Engineer: The target is the DUF305 domain-containing protein from Corynebacterium hindlerae.

Target sequence: MKPSSATPRPGAVDEVPRETDFNTVDVMYLAESVVRSRRIVSTSEILLAADNISPEAKDIATRVSQKHSARLATQEQLLTTWGITTSPEVLFPPAPIGIPTQADVDQLHSMHGKDLENRYLNLLQGNIAGAVTSAQQHLGKGFNPELQAAAQLVVDEAEKEQAPIMEALKG

Starting nanobody: QVQLVETGGGLVQPGGSLRLSCTASGFTVEDYWMTWYRQAPGKQRELVAVIFSGDGSTNYTDSVRGRFTISRDNTKNMVYLQMNSLKPEDTAVYYCNVLLYKSWGQGTQVTVSS

Modelled complex:
Amino acid sequence: MKPSSATPRPGAVDEVPRETDFNTVDVMYLAESVVRSRRIVSTSEILLAADNISPEAKDIATRVSQKHSARLATQEQLLTTWGITTSPEVLFPPAPIGIPTQADVDQLHSMHGKDLENRYLNLLQGNIAGAVTSAQQHLGKGFNPELQAAAQLVVDEAEKEQAPIMEALKG
Amino acid sequence: QVQLVETGGGLVQPGGSLRLSCTASGFTVEDYWMTWYRQAPGKQRELVAVIFSGDGSTNYTDSVRGRFTISRDNTKNMVYLQMNSLKPEDTAVYYCNVLLYKSWGQGTQVTVSS
Repeated sequence: MKPSSATPRPGAVDEVPRETDFNTVDVMYLAESVVRSRRIVSTSEILLAADNISPEAKDIATRVSQKHSARLATQEQLLTTWGITTSPEVLFPPAPIGIPTQADVDQLHSMHGKDLENRYLNLLQGNIAGAVTSAQQHLGKGFNPELQAAAQLVVDEAEKEQAPIMEALKG
Repeated sequence: QVQLVETGGGLVQPGGSLRLSCTASGFTVEDYWMTWYRQAPGKQRELVAVIFSGDGSTNYTDSVRGRFTISRDNTKNMVYLQMNSLKPEDTAVYYCNVLLYKSWGQGTQVTVSS
């Protein structure tokens, strides 16, 4: 578990963690990505359990939940490999762009039908847009090859993931 | 040689306050992500607060947000945890560390009991 910014500089003390194949930008991005995907999955589950949800919204929620559950499994395993086993939410600045807050999640539990559907889709759109911004920032500064590949995939898939959400919000 | 020494723990009543100190040697605290962890008996050690390198921005778990404040004094090479509005569930051994450093100090016991 060795973030790059915690790694000694040349000539620094030899017992502080040394950079290996990741830096602190990688730690911040991975931790944020885990929390982001957890929120996508949990908000999608709320939508899927609700009555009177359109087939389009159900299809979107099913697909993003499956995709982000798989992504989350990989990312959580990587956190564990890096020795980050608790509290990843403290490893990036508060109020990350587009991640729904607990208050947003609580609000979804109290909503129904078309109102719930529209709120869910708006939250999901913001979350995916924030994910793209975070991935782009990581690609400029991160070091870990596996996380670089994951971030590039987020950027590459963004339009395909966003397009059906935008269309559903119109109708 | 890297050393981290935690002090300032003690017995306090619910609602009370304590200030923990972490004396660091062998490295410059400003250059690293400094953290506080806690471990209650029979539980996994959990990260509760971080102060980031550079600008010194901070973050906390929800269970302590608004009650605990992590800070550092770069001239003394020290890190602090101000704990206010203490609750019985805050009872734990508290450890200071560099994020991801695998060696731990002895920690300092905080006990919140009526």

Analyst: Every structure and outcome here is computed, and none comes from a measurement.

Engineer: Numbering sequentially along each chain, what comes of changing the binder's leucine 99 to phenylalanine, leucine 100 to isoleucine and tyrosine 101 to serine, all in CDR3?

Analyst: Predicted affinity is higher, and this mutant becomes the working design. Phe99 keeps the leucine's contact with target Leu91 and also reaches Val27, on a target helix. Ile100 loses target Phe22 and only grazes Ile84, while Ser101 gives up target Glu15, Val16 and Pro17. The binder shifts, bringing its Phe52 and Ser57 against target Pro93 and rearranging its framework contacts. A larger ring may suit the hydrophobic surface opposite position 99, but no substitution is isolated.

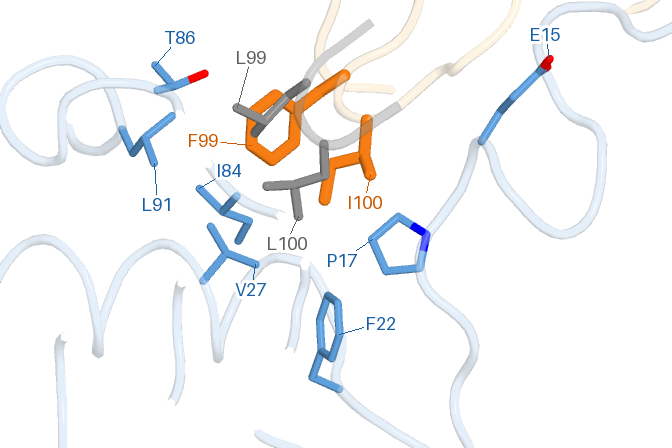
Leucine 99 to phenylalanine and leucine 100 to isoleucine, with old side chains gray, new ones orange, and target residues including Phe22, Val27 and Leu91 blue. Throughout, dashed lines are the polar contacts of just the one model drawn; the text goes by what most predictions agree on, which may be fewer bonds.

Engineer: What about phenylalanine 99 to tryptophan with serine 103 to histidine?

Analyst: That is a large predicted loss. Phe99 lies against target Val27 and Leu91, whereas Ser103 has no lasting partner. The mutant cannot be placed reliably, so its contacts are unknown. Tryptophan's double ring may be too bulky here, though the histidine could also contribute.

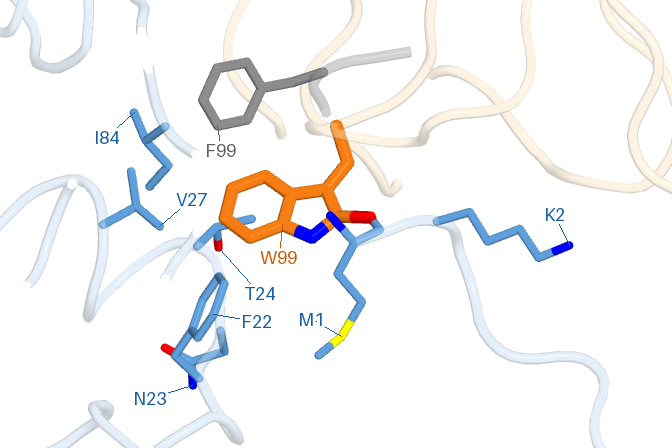
Phenylalanine 99 to tryptophan, with target Phe22, Thr24, Val27 and Ile84.

Engineer: And threonine 58 to tyrosine, in CDR2, with phenylalanine 99 to glutamine?

Analyst: This is a far poorer predicted binder, with no dependable binding position. Thr58 only brushes target Pro94, but Phe99 covers the nonpolar side chains of target Val27 and Leu91. A polar amide is plausibly a poor replacement for that ring, although the added bulk at 58 cannot be ruled out.

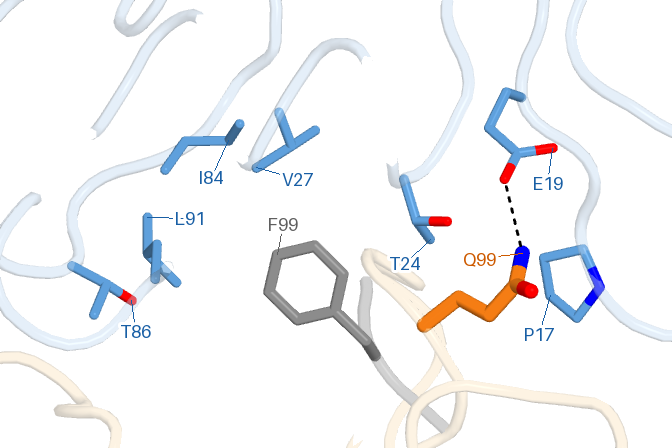
Phenylalanine 99 to glutamine, with target Thr24, Val27, Ile84 and Leu91.

Engineer: How does the binder fare with tryptophan 33 to histidine, phenylalanine 52 to methionine and asparagine 59 to phenylalanine?

Analyst: Predicted affinity is much lower, and no clear complex emerges. In the working design, Trp33 of CDR1 rests on target Thr24, Val27, Met28 and Leu91. In CDR2, Phe52 meets target Met28, Leu91, Phe92 and Pro93, and Asn59 hydrogen-bonds to the backbone of target Glu89 and Phe92. The mutant shrinks one ring, removes another and discards the bonding amide, any of which could matter.

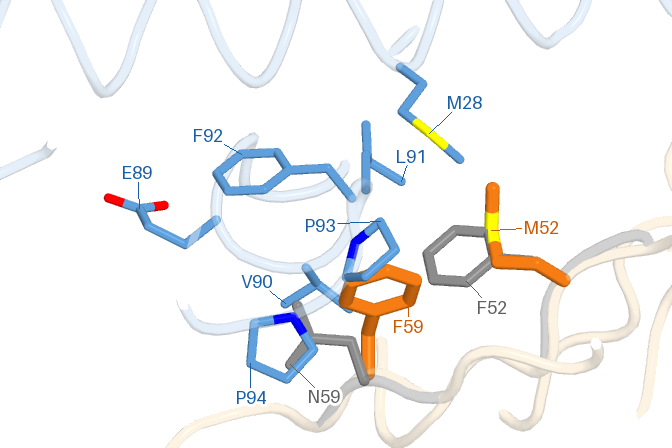
Asparagine 59 to phenylalanine and phenylalanine 52 to methionine, overlaid on the earlier pose, with target Met28 and Glu89 through Pro94.

Engineer: What follows from phenylalanine 99 to tyrosine and serine 103 to isoleucine?

Analyst: The pair is predicted to be helpful, and both join the working design. Tyr99 touches target Val27 and Leu91 just as phenylalanine does, keeping the ring while adding a hydroxyl. Position 103 has no stable contact before or after. The binder moves, but the contacts do not explain the gain.

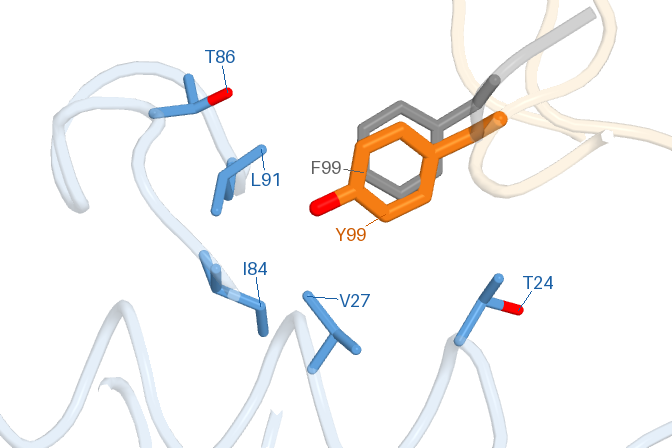
Phenylalanine 99 to tyrosine, with target Thr24, Val27, Ile84, Thr86 and Leu91.

Engineer: Suppose the substitutions are phenylalanine 52 to glycine, threonine 58 to leucine and isoleucine 100 to valine.

Analyst: Together they are predicted to be very harmful, leaving the binder's placement uncertain. Glycine removes the whole side chain that bridges target Met28 and the loop from Leu91 to Pro93. Valine shortens Ile100, which now rests on target Phe22, while Thr58 is only lightly engaged. I suspect the missing ring most, since it would leave a gap between nonpolar surfaces.

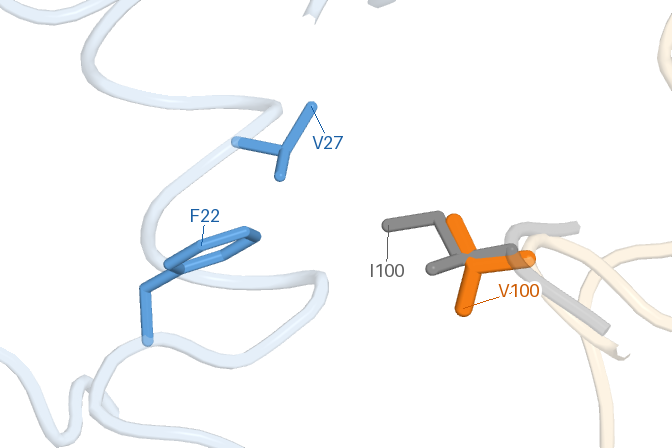
Isoleucine 100 to valine, overlaid on the earlier pose, with target Phe22 and Val27.

Engineer: What of glycine 26 to tyrosine, in CDR1, with asparagine 59 to isoleucine?

Analyst: Predicted affinity is far lower, with no trustworthy arrangement of the two chains. Gly26 makes no regular contact. Asn59, besides its hydrogen bonds, sits against target Val90 and Pro94. Isoleucine is similar in size, but its side chain cannot hydrogen-bond, so it may leave target backbone groups unsatisfied. That also fits the earlier mutant carrying phenylalanine here.

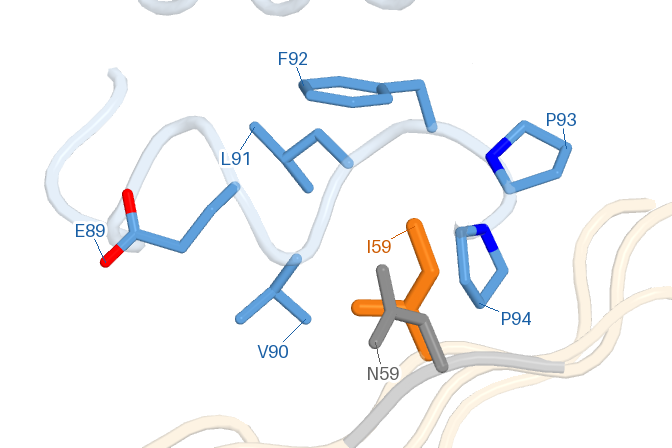
Asparagine 59 to isoleucine, overlaid on the earlier pose, with target Glu89 through Pro94.

Engineer: How about glutamate 30 to arginine, tyrosine 99 to leucine and lysine 102 to asparagine?

Analyst: A large predicted loss results, and the new contacts are unresolved. Of the three binder residues, only Tyr99 steadily engages the target, at Val27 and Leu91. Losing its flat ring may hurt. Yet the starting design docks with leucine there, so the charge changes at 30 and 102 may share the responsibility.

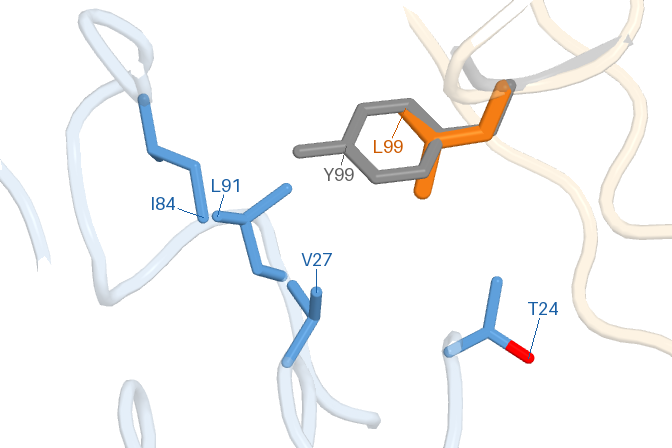
Tyrosine 99 to leucine, overlaid on the earlier pose, with target Thr24, Val27, Ile84 and Leu91.

Engineer: And glycine 26 to asparagine, phenylalanine 52 to arginine and valine 98 to leucine?

Analyst: That mutant is a much poorer predicted binder and finds no convincing position. Gly26 has no steady partner, and Val98 merely skims target Val16. Arginine at 52 would bring a charge against target Met28, Leu91, Phe92 and Pro93, whose side chains cannot balance it. That seems the likeliest cause.

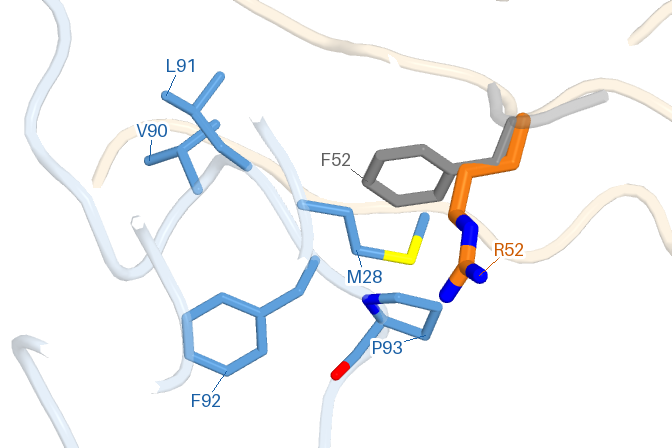
Phenylalanine 52 to arginine, overlaid on the earlier pose, with target Met28 and Val90 through Pro93.

Engineer: What happens with glutamate 30 to isoleucine, tryptophan 33 to asparagine and isoleucine 103 to serine?

Analyst: The combination is predicted to be strongly harmful, and its binding mode is unclear. Neither Glu30 nor Ile103 holds the target, and earlier working designs carry Ser103. Suspicion falls on position 33, where a small polar asparagine could hardly span the target's helix and Leu91 as tryptophan does.

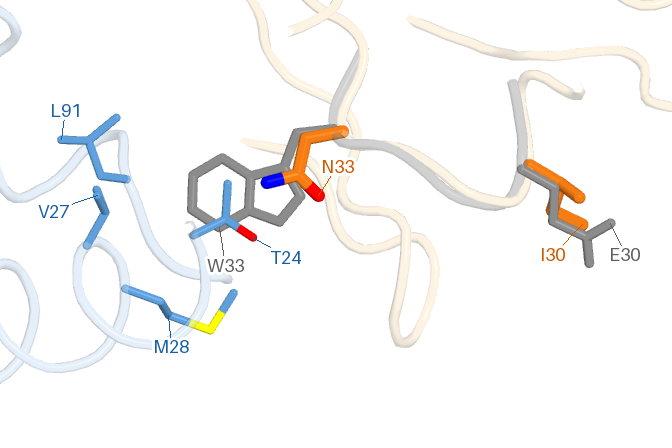
Tryptophan 33 to asparagine and glutamate 30 to isoleucine, overlaid on the earlier pose, with target Thr24, Val27, Met28 and Leu91.

Engineer: What if tryptophan 33 to asparagine comes with serine 101 to aspartate?

Analyst: Predicted affinity is again far lower, without a reliable complex. Ser101 has only a glancing contact with target Pro17, though aspartate does add a charge. Two mutants now share Asn33 and the same outcome with different companions, which strengthens the inference that tryptophan's broad face is needed.

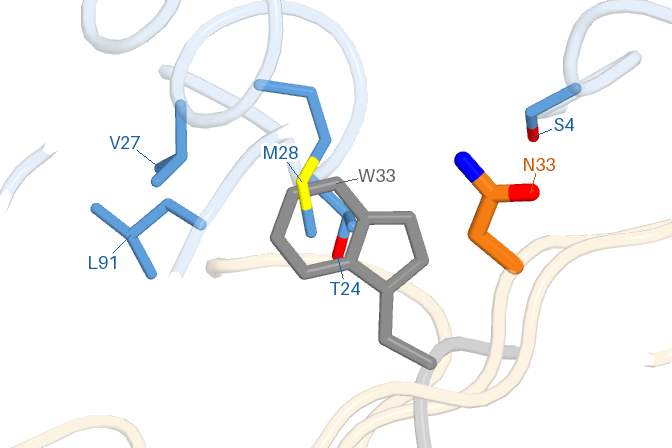
Tryptophan 33 to asparagine, with target Thr24, Val27, Met28 and Leu91.

Engineer: How do phenylalanine 52 to tyrosine, tyrosine 99 to arginine and isoleucine 103 to leucine turn out?

Analyst: They bring a large predicted loss and no settled placement. Arg99 would put a charge where the ring meets target Val27 and Leu91. Tyr52 keeps its ring, but the hydroxyl might crowd target Met28 or the loop around Phe92. Ile103 has no firm contact to lose. These effects cannot be separated, so tyrosine at 52 remains an open question.

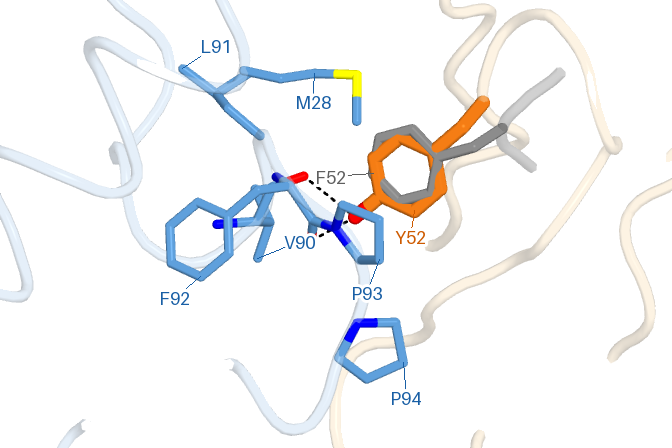
Phenylalanine 52 to tyrosine, with target Met28 and Val90 through Pro94.

Engineer: What about serine 53 to alanine, isoleucine 100 to leucine and serine 101 to tyrosine?

Analyst: This is a better predicted binder, and all three enter the working design. Positions 100 and 101 regain their starting residues as the pose adjusts. Leu100 trades isoleucine's packing against target Phe22 for light touches on Pro17, Glu19 and Phe22, and Tyr101 grazes target Glu15 as well as Pro17. Position 53, in CDR2, still lacks a steady partner. Such faint contacts leave the gain unexplained.

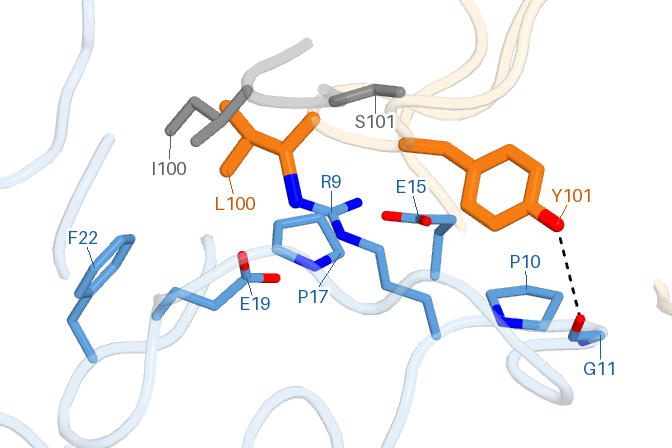
Isoleucine 100 to leucine and serine 101 to tyrosine, with target Glu15, Pro17, Glu19 and Phe22.

Engineer: And tryptophan 33 to glutamate, tyrosine 99 to arginine and tyrosine 101 to threonine?

Analyst: Predicted affinity is much lower, and the mutant has no credible docking position. Trp33 and Tyr99 both cover target Val27 and Leu91, while Tyr101 is peripheral. Burying two charged side chains on that shared nonpolar patch would probably be costly, since both would have to shed water.

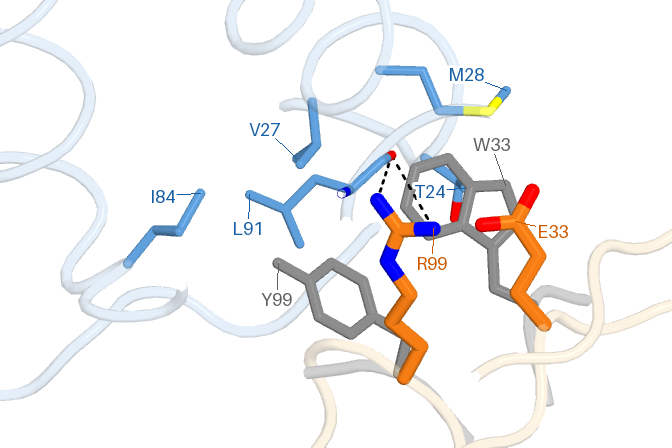
Tyrosine 99 to arginine and tryptophan 33 to glutamate, with target Thr24, Val27, Met28, Ile84 and Leu91.

Engineer: What comes of tyrosine 32 to phenylalanine, threonine 58 to aspartate and tyrosine 101 to arginine?

Analyst: The set is predicted to be harmless but of no clear benefit, so the working design stays. Position 32, in CDR1, has no stable contact either way, and Asp58 brushes target Pro94 as threonine does. Arg101 loses the light contacts with target Glu15 and Pro17, while a shift settles binder Leu100 against target Phe22. Positions 58 and 101 seem to accept charge, perhaps because they remain exposed to water.

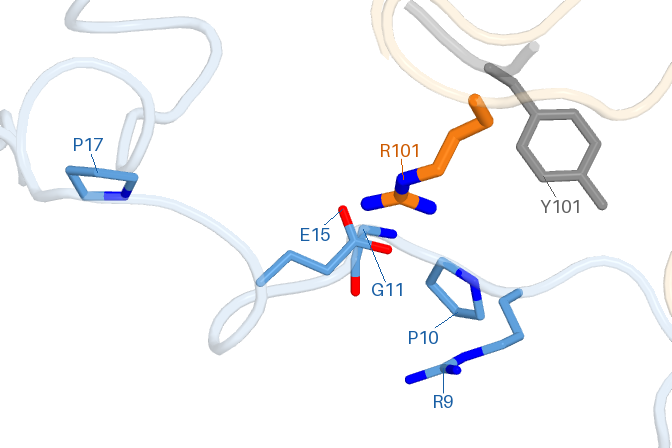
Tyrosine 101 to arginine, with target Arg9, Pro10, Gly11, Glu15 and Pro17.

Engineer: How about tyrosine 32 to glutamate with tyrosine 101 to serine?

Analyst: That is a predicted gain, and the working design takes both. The pose changes, Ser101 drops the faint contacts with target Glu15 and Pro17, and Glu32 has no more of a partner than tyrosine does. The contacts offer no explanation. Improved mutants include swaps in both directions at 101, so serine cannot simply take the credit.

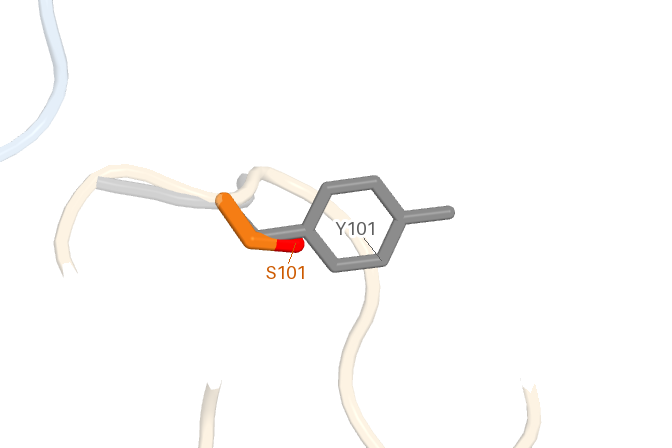
Tyrosine 101 to serine, with the old binder overlaid on the new pose and no target residue close enough to draw.

Engineer: Which design is best overall?

Analyst: That working design, a far better predicted binder than the start: QVQLVETGGGLVQPGGSLRLSCTASGFTVEDEWMTWYRQAPGKQRELVAVIFAGDGSTNYTDSVRGRFTISRDNTKNMVYLQMNSLKPEDTAVYYCNVYLSKIWGQGTQVTVSS

It carries tyrosine 32 to glutamate, serine 53 to alanine, leucine 99 to tyrosine, tyrosine 101 to serine and serine 103 to isoleucine. Its interface is modelled with confidence.

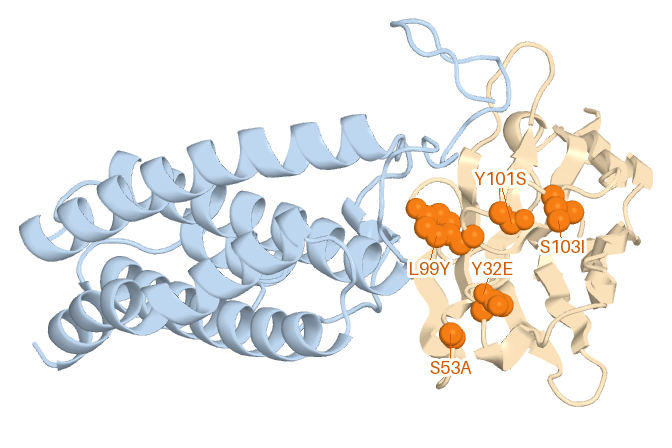
The whole final complex, with the target pale blue, the binder pale orange and side chains that differ from the start as orange spheres.

Engineer: So what does this target want from a binder?

Analyst: The predictions favor aromatic cover for the target's helical Thr24, Val27 and Met28 and its loop from Leu91 to Pro93: tryptophan at binder position 33, phenylalanine at 52, and tyrosine or phenylalanine at 99. They also favor asparagine at 59, bonding to the backbone of target Glu89 and Phe92. Around that core, binder Tyr37 hydrogen-bonds to target Asp14, which binder Tyr99 and Leu100 also touch. Binder Leu47, Ser57 and Leu100 rest on target Thr86, Pro93 and Phe22, respectively.

Binder positions 32, 53, 58, 101 and 103 appear to have room for variation. The predictions argue against charged or much smaller residues at 33, 52 and 99, tryptophan at 99, and nonpolar replacements for Asn59. Because every mutant combines substitutions, each of these preferences remains an inference.